Researcher: Which surface does this antibody Fv cover on its target, the double-strand binding protein from Salasmaviridae?

Target sequence: MAKKITRTITQSHIVVGELQDNQIIEIGSIVEDVKVDEVKALKIIRKAFPERNVLVLEVKIEEGLYEISQDDFVKYGKKVEAPVEEAKESSEEVVA

Starting design: VH: QVQLVQSGAEVKKPGASVKVSCKASGYTFTDFAIHWVRQAPGQGLEWMGWIIPQTGSTNYAQKVQGRVTMTADTSTSTAYMDLRSLRSDDTAVYYCARLYDDGDNEVWGQGTTVTVSS VL: DIVMTQTPLSLSVTPGQPASISCKSSQSVDHGNGISSLYWYLQKPGQPPQLLIYEASNRASGVPDRFSGSGSGTDFTLKISRVEAEDVGIYYCMQDLESPETFGQGTKVEIK

Co-folded model of the target and the binder:
Amino acid sequence: MAKKITRTITQSHIVVGELQDNQIIEIGSIVEDVKVDEVKALKIIRKAFPERNVLVLEVKIEEGLYEISQDDFVKYGKKVEAPVEEAKESSEEVVA
Amino acid sequence: QVQLVQSGAEVKKPGASVKVSCKASGYTFTDFAIHWVRQAPGQGLEWMGWIIPQTGSTNYAQKVQGRVTMTADTSTSTAYMDLRSLRSDDTAVYYCARLYDDGDNEVWGQGTTVTVSS
Amino acid sequence: DIVMTQTPLSLSVTPGQPASISCKSSQSVDHGNGISSLYWYLQKPGQPPQLLIYEASNRASGVPDRFSGSGSGTDFTLKISRVEAEDVGIYYCMQDLESPETFGQGTKVEIK
Repeated sequence: MAKKITRTITQSHIVVGELQDNQIIEIGSIVEDVKVDEVKALKIIRKAFPERNVLVLEVKIEEGLYEISQDDFVKYGKKVEAPVEEAKESSEEVVA
Repeated sequence: QVQLVQSGAEVKKPGASVKVSCKASGYTFTDFAIHWVRQAPGQGLEWMGWIIPQTGSTNYAQKVQGRVTMTADTSTSTAYMDLRSLRSDDTAVYYCARLYDDGDNEVWGQGTTVTVSS
Repeated sequence: DIVMTQTPLSLSVTPGQPASISCKSSQSVDHGNGISSLYWYLQKPGQPPQLLIYEASNRASGVPDRFSGSGSGTDFTLKISRVEAEDVGIYYCMQDLESPETFGQGTKVEIK
């Protein structure tokens, strides 16, 4: 098997409602690449929809395990300069 | 300008309930969550829960789950924390707070002392 | 629950000398690679807590530049470059990555 790099990615899908004429209308969703609770979600949508009467209808947390070949990771990744005092710490793991 | 003003001190017996109010002014009450944090005499800060005033959604600390109810009245911009079945170890100063969010200042109420004694 | 552990629990500092407080979390409080949900507070006697540092390293409005925060992941430090009498009180770290929001035990800072 070719060497692969794997990571668990957490995404939060924020379902956005808007109060219109005393009815709640779903107006869309926002995806965050981190886990957020309803409090964080509320702040996100208030900034995304300024001056609109929006509310959080639901926050769906999804976790997925993603993999990329080591060759592709190096090909598309950006090499980070190591600090003089301490060489770069690799957090990547190779899954056989 | 932004303020959270809490109700006055309470003295209660074990087994009673207390309801602390937290009136917000100077901002749009429904735009932010309200957190409740307590501090027993000589002790550290203990988070109790939050409420989202617009929806009434809440999240409570496990230690007080089942004994606490947090509510909000959007018509008066007031949050409430109701703690039931009081014990002596519920003696504390209770704070409401609007915690920091990107670009918005953090605001704490002045605190409400609740004393539970037999 | 994310446990926040502060060291030391108390400091006695000669005025004008530096002070350093450590806060360690039981798991990472970073969300995304650029932001730590780590906050520092000072509680002066008889007052509610006041925010000093937000997101690990940013000073809140009105906070003197002798206060600085650093760290990421699980290890955070608050430094006071020159302690003054008005800095007396109890310092808390807090994580706001996830509920329950949790505080360190507090570090009491006194002038000697």

Modeller: It covers a charged helix running from Glu38 to Lys47, plus neighbouring loops and a strand around Leu55. All structures and outcomes here are computed predictions, so real binding may differ. Each chain is numbered sequentially. Antibody residues are marked heavy or light, and the rest are the target's.

Researcher: What about lysine in place of heavy Gln54, which hydrogen-bonds to Arg46 and Asn53 and rests against Leu55?

Modeller: The predicted effect is positive, making this the reference, the best design so far, on which trials build. Lysine keeps the Asn53 and Leu55 contacts and trades Arg46 for a hydrogen bond to the Val54 backbone, whose carbonyl probably suits its amine.

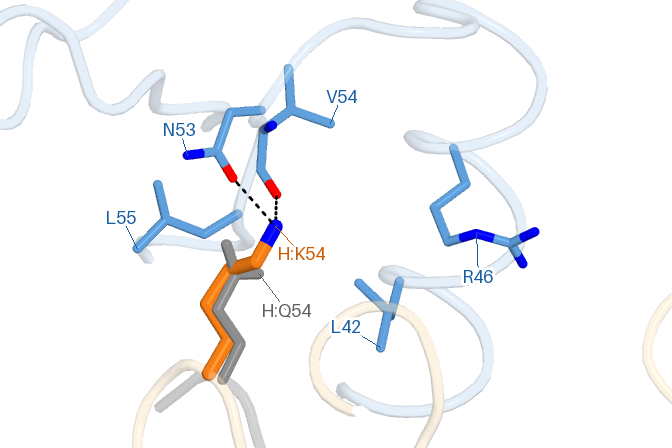
Lysine (orange) in place of heavy Gln54 (gray), with target Arg46, Asn53, Val54 and Leu55 in blue. The close-ups each come from a single predicted structure, whose polar contacts are dashed; only those that persist from model to model count as bonds in the text.

Researcher: And leucine in place of heavy Tyr100, with arginine in place of light Asp96?

Modeller: The tyrosine has a backbone hydrogen bond with Lys43; the aspartate has one with Lys40, plus a salt bridge. Together the changes have a negative predicted effect. Only the Lys40 backbone bond survives, and heavy Asp101 loses its Arg46 salt bridge. Placing a positive charge beside Lys40 may hurt, though neither change is isolated.

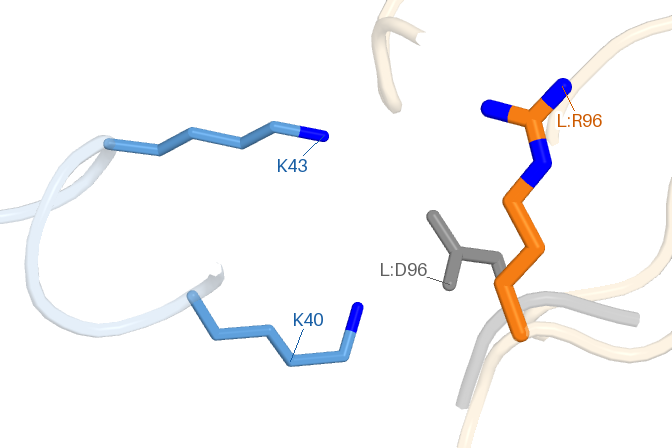
Arginine in place of light Asp96, with target Lys40 and Lys43.

Researcher: Heavy Ser57 hydrogen-bonds to Glu38. Suppose asparagine takes its place, with tryptophan in place of heavy Tyr100, the Lys43 partner?

Modeller: The prediction is negative. Both hydrogen bonds persist, and asparagine also leans on Glu38, so the contacts don't explain the decline.

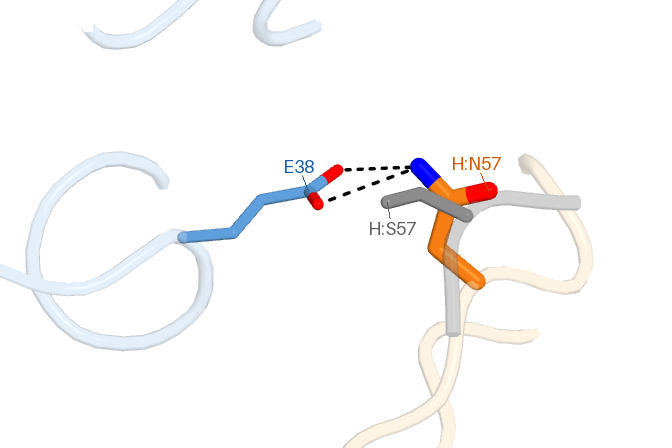
Asparagine in place of heavy Ser57, with target Glu38.

Researcher: How does serine fare in place of heavy Asp31, which lies against Arg46?

Modeller: Its predicted effect is negative. Serine makes a backbone hydrogen bond with Arg46, and heavy Asp102 meets Lys47, but these may not repay removing an acid beside a basic patch.

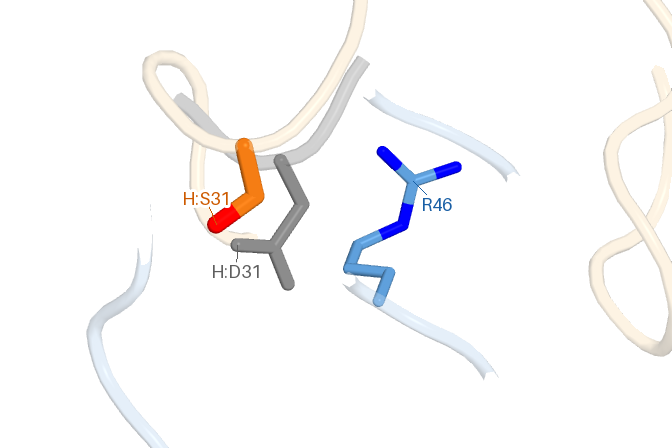
Serine in place of heavy Asp31, with target Arg46.

Researcher: What of proline in place of heavy Tyr100, given that backbone bond with Lys43?

Modeller: The predicted effect is neutral, and the reference stays. Proline has no lasting contact, but heavy Asp101 picks up a backbone bond with Lys43, perhaps compensating. The tyrosine ring itself seems dispensable.

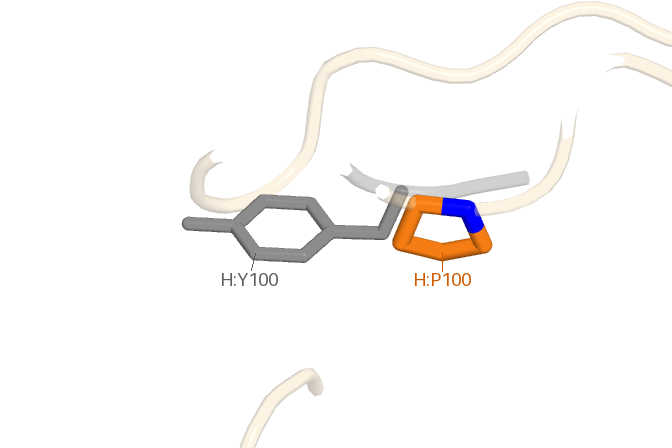
Proline in place of heavy Tyr100, with no target residue near enough to draw.

Researcher: Heavy Leu99 has no stable contact with the target. What does aspartate do in its place?

Modeller: It has a positive predicted effect and joins the reference. Aspartate forms a salt bridge with Lys43, probably putting an idle position to use. Heavy Asp31 also gains a bridge to Arg46, light His31 bonds to the Lys35 backbone, and light Glu101 no longer sits near the like-charged Asp37.

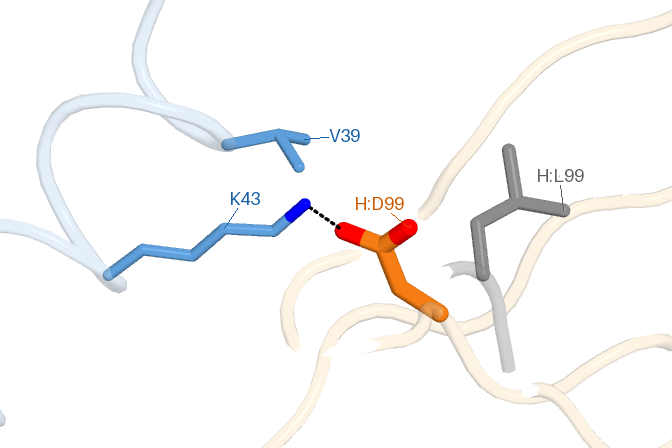
Aspartate in place of heavy Leu99, with target Val39 and Lys43.

Researcher: Besides that Lys35 bond, light His31 touches Val34 and Lys40. What about aspartate in its place?

Modeller: In this trial the predicted effect is negative. The antibody shifts, with the aspartate near Glu32, another acid. Heavy Trp50 and heavy Asn59 reach Asp37, while heavy Asp31 and heavy Phe32 let go of Arg46. The cost may lie in this altered pose.

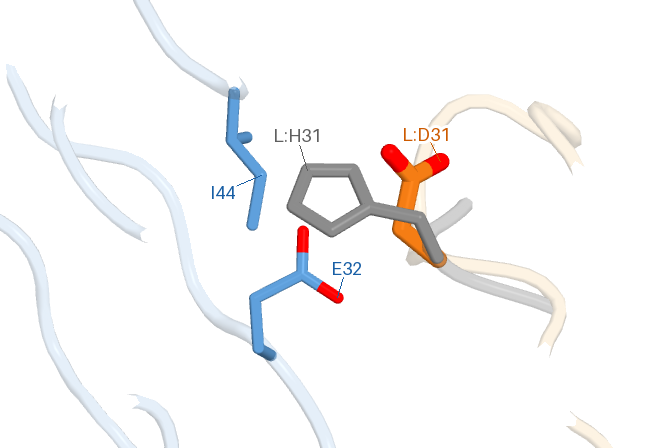
Aspartate in place of light His31, with the old binder overlaid on the new pose beside target Glu32 and Ile44.

Researcher: And tyrosine in place of light Glu101, which now lacks a regular partner?

Modeller: The prediction is neutral, so the reference keeps glutamate. Tyrosine hydrogen-bonds to Asp37, but heavy Phe32 loses contact with Arg46, and the two may cancel.

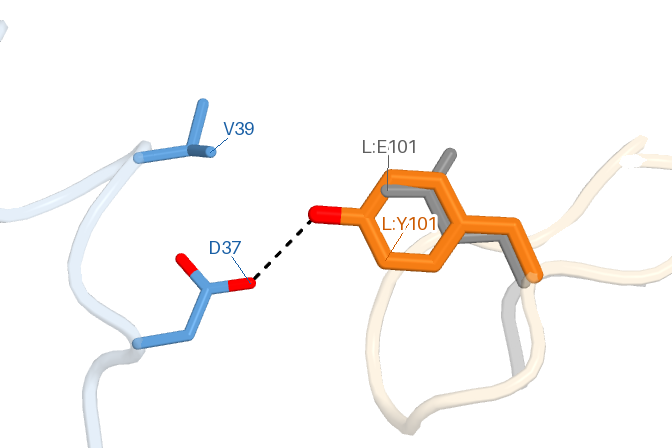
Tyrosine in place of light Glu101, with target Asp37 and Val39.

Researcher: Light Gly32 only grazes Val34. What happens with arginine in its place?

Modeller: The predicted effect is strongly negative. Arginine touches Val31, makes a backbone bond with Glu32 and pairs with Asp33, yet the antibody again moves, gaining Asp37 contacts and losing Arg46 ones. The new contacts seem to come at the expense of a better overall fit.

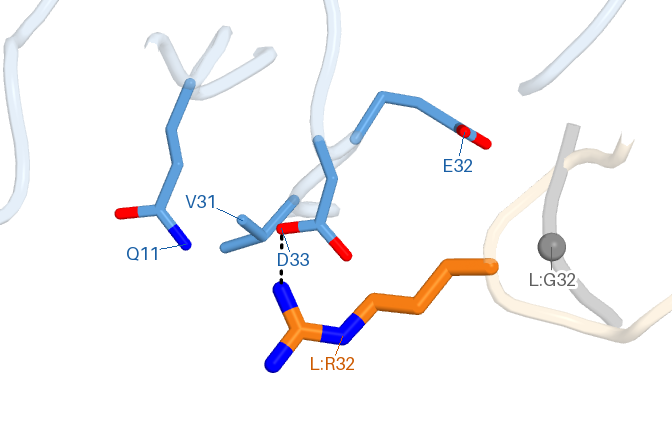
Arginine in place of light Gly32, with the old binder overlaid on the new pose beside target Val31, Glu32 and Asp33.

Researcher: What about histidine in place of heavy Trp50, plus lysine in place of light Asn33?

Modeller: The tryptophan lies over Glu38 and Val39, while the asparagine brushes Val34. This pair comes out negative in the prediction. Lysine gains a salt bridge with Glu32, but histidine reaches only Val39. The smaller ring may cover too little, though either change could be responsible.

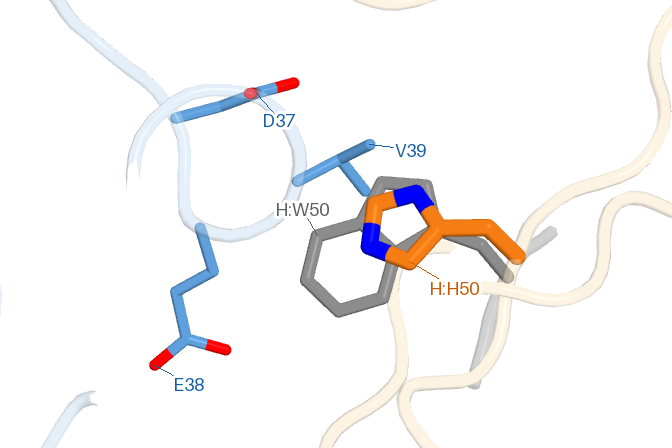
Histidine in place of heavy Trp50, with target Asp37, Glu38 and Val39.

Researcher: And serine in place of heavy Lys54, which engages Asn53, Val54 and Leu55?

Modeller: A negative effect is predicted. Serine just skims Leu55, apparently too short for either hydrogen bond, and light His31 loses its bond to Lys35.

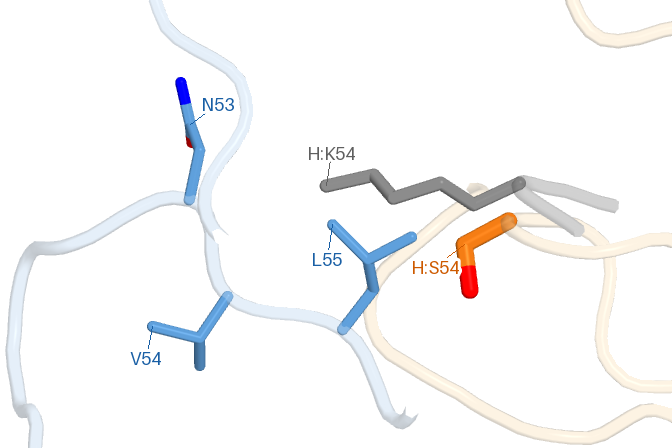
Serine in place of heavy Lys54, with target Asn53, Val54 and Leu55.

Researcher: Heavy Thr55 also sits against Leu55. How does tryptophan do in its place?

Modeller: The prediction is strongly negative. The complex cannot be placed reliably, so there are no contacts to interpret. Crowding by the large ring is only a guess.

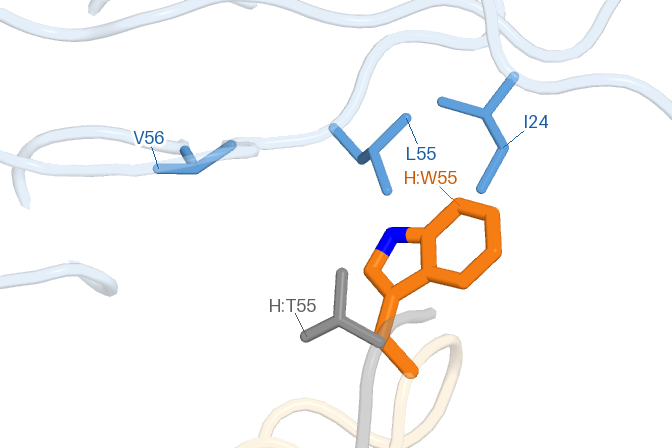
Tryptophan in place of heavy Thr55, with target Ile24, Leu55 and Val56.

Researcher: Suppose glutamine goes in place of heavy Lys54, and aspartate in place of light His31?

Modeller: The lysine holds Asn53 through Leu55, and the histidine Val34, Lys35 and Lys40. Replacing both has a large negative predicted effect. Glutamine finds no lasting partner, while aspartate touches Ile44 and nears Glu32. The pose moves, adding bonds to Asp37 and Glu32 but shedding Arg46 contacts. Loosening two edges together probably compounds the cost.

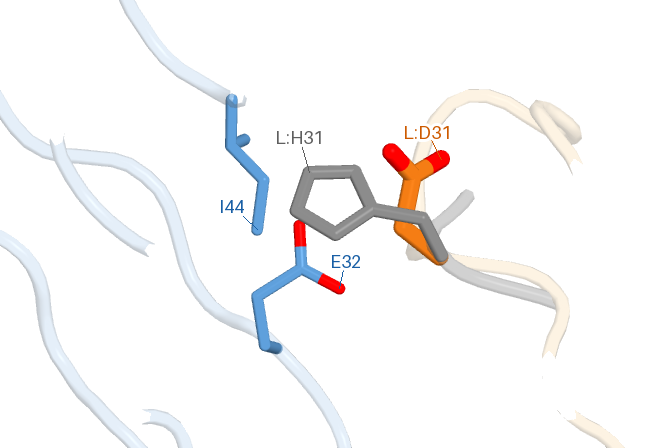
Aspartate in place of light His31, with target Glu32 and Ile44 and the old binder superposed on the new pose.

Researcher: What about valine in place of heavy Ala33, which nestles against Val39?

Modeller: Its predicted effect is strongly negative. Valine still meets Val39, but heavy Ile52 loses that contact, heavy Phe32 leaves Arg46, and heavy Asp101 no longer rests on Lys43. The extra bulk likely props apart a snug interface.

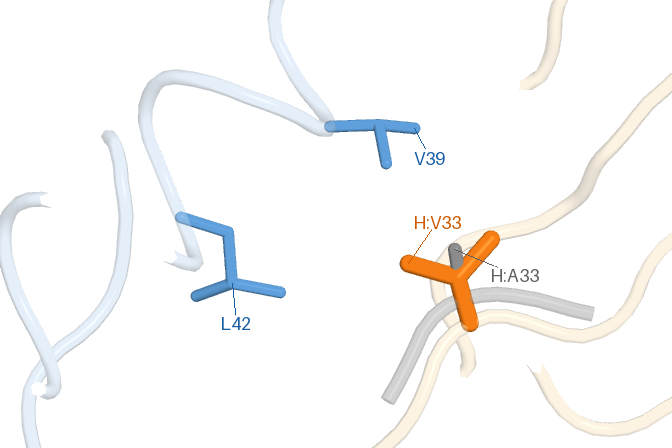
Valine in place of heavy Ala33, with target Val39 and Leu42.

Researcher: And methionine in place of heavy Phe32, with glutamate in place of light Asp96?

Modeller: The phenylalanine leans on Arg46, and the aspartate bridges to Lys40. The combined prediction is negative. Methionine only brushes Leu42 and Arg46, glutamate has a backbone bond with Lys40 but no salt bridge, and light His31 loses its Lys35 bond. Shape and reach may matter even when the chemistry is similar, but the two effects cannot be separated.

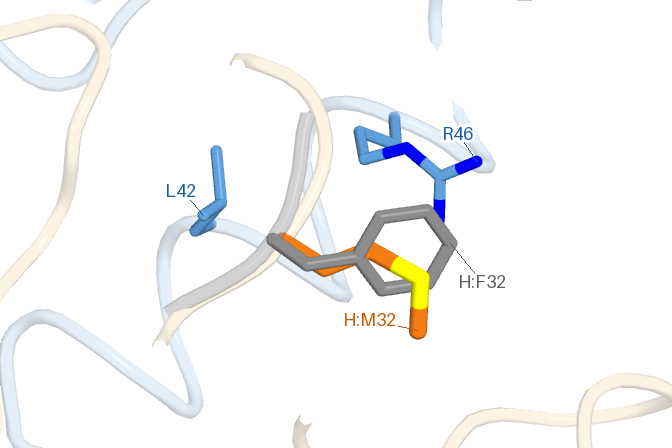
Methionine in place of heavy Phe32, with target Leu42 and Arg46.

Researcher: What about aspartate in place of light His31, with tyrosine in place of light Glu101?

Modeller: The histidine contacts Val34, Lys35 and Lys40; the glutamate has no settled partner. The predicted effect is positive, and this becomes the reference. Tyrosine hydrogen-bonds to Asp37, while aspartate merely grazes Val34, without the close approach to Glu32. Separately, the aspartate is negative and the tyrosine neutral, so the gain belongs to the pair. Perhaps removing one acid lets the light chain accept another near this acidic stretch.

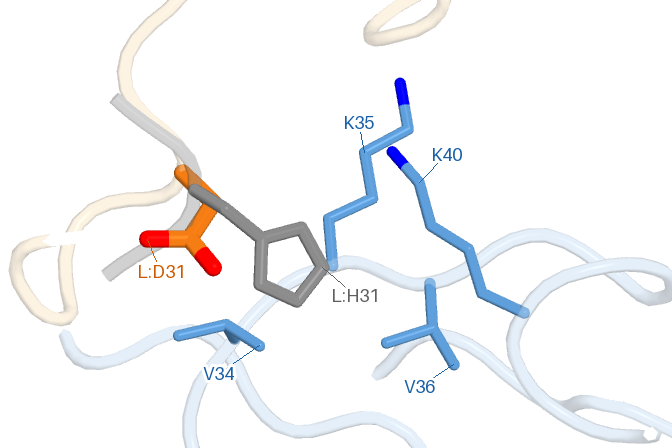
Aspartate in place of light His31, with target Val34, Lys35, Val36 and Lys40.

Researcher: Which design ranks highest overall?

Modeller: That one. It carries lysine in place of heavy Gln54, aspartate in place of both heavy Leu99 and light His31, and tyrosine in place of light Glu101. Against the start, the predicted effect is strongly positive, with moderate confidence in the modelled interface.

Its sequence: VH: QVQLVQSGAEVKKPGASVKVSCKASGYTFTDFAIHWVRQAPGQGLEWMGWIIPKTGSTNYAQKVQGRVTMTADTSTSTAYMDLRSLRSDDTAVYYCARDYDDGDNEVWGQGTTVTVSS VL: DIVMTQTPLSLSVTPGQPASISCKSSQSVDDGNGISSLYWYLQKPGQPPQLLIYEASNRASGVPDRFSGSGSGTDFTLKISRVEAEDVGIYYCMQDLESPYTFGQGTKVEIK

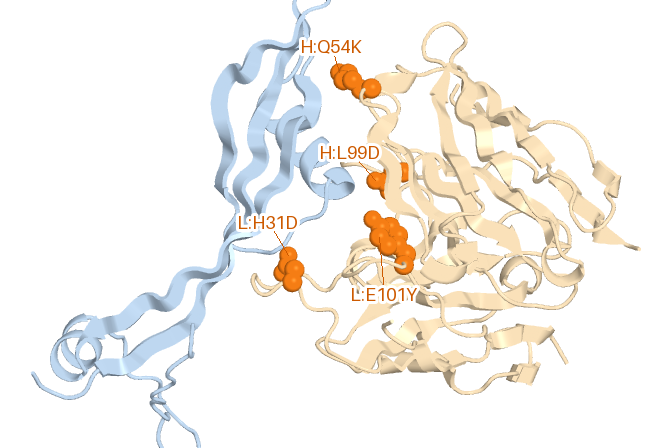
The whole final complex, with the target pale blue, the binder pale orange and side chains differing from the start as orange spheres.

Researcher: So what does this target want from a binder?

Modeller: The predictions favor acids facing the helix's basic residues: light Asp96 at Lys40, heavy Asp99 at Lys43, and heavy Asp31 and heavy Asp101 at Arg46, alongside the ring of heavy Phe32. Around Val39 they favor a small heavy Ala33 flanked by the larger, hydrophobic heavy Trp50 and heavy Ile52. At one edge, a long hydrogen-bond donor, heavy Lys54, reaches Asn53 and Val54. At the other, light Tyr101 bonds to Asp37 and is favored together with light Asp31.

They argue against bulk at heavy positions 33 and 55, arginine at light position 32, and removing the acids that face the helix. Extra contacts look like a poor trade when they come with a shift that loosens the hold on Arg46.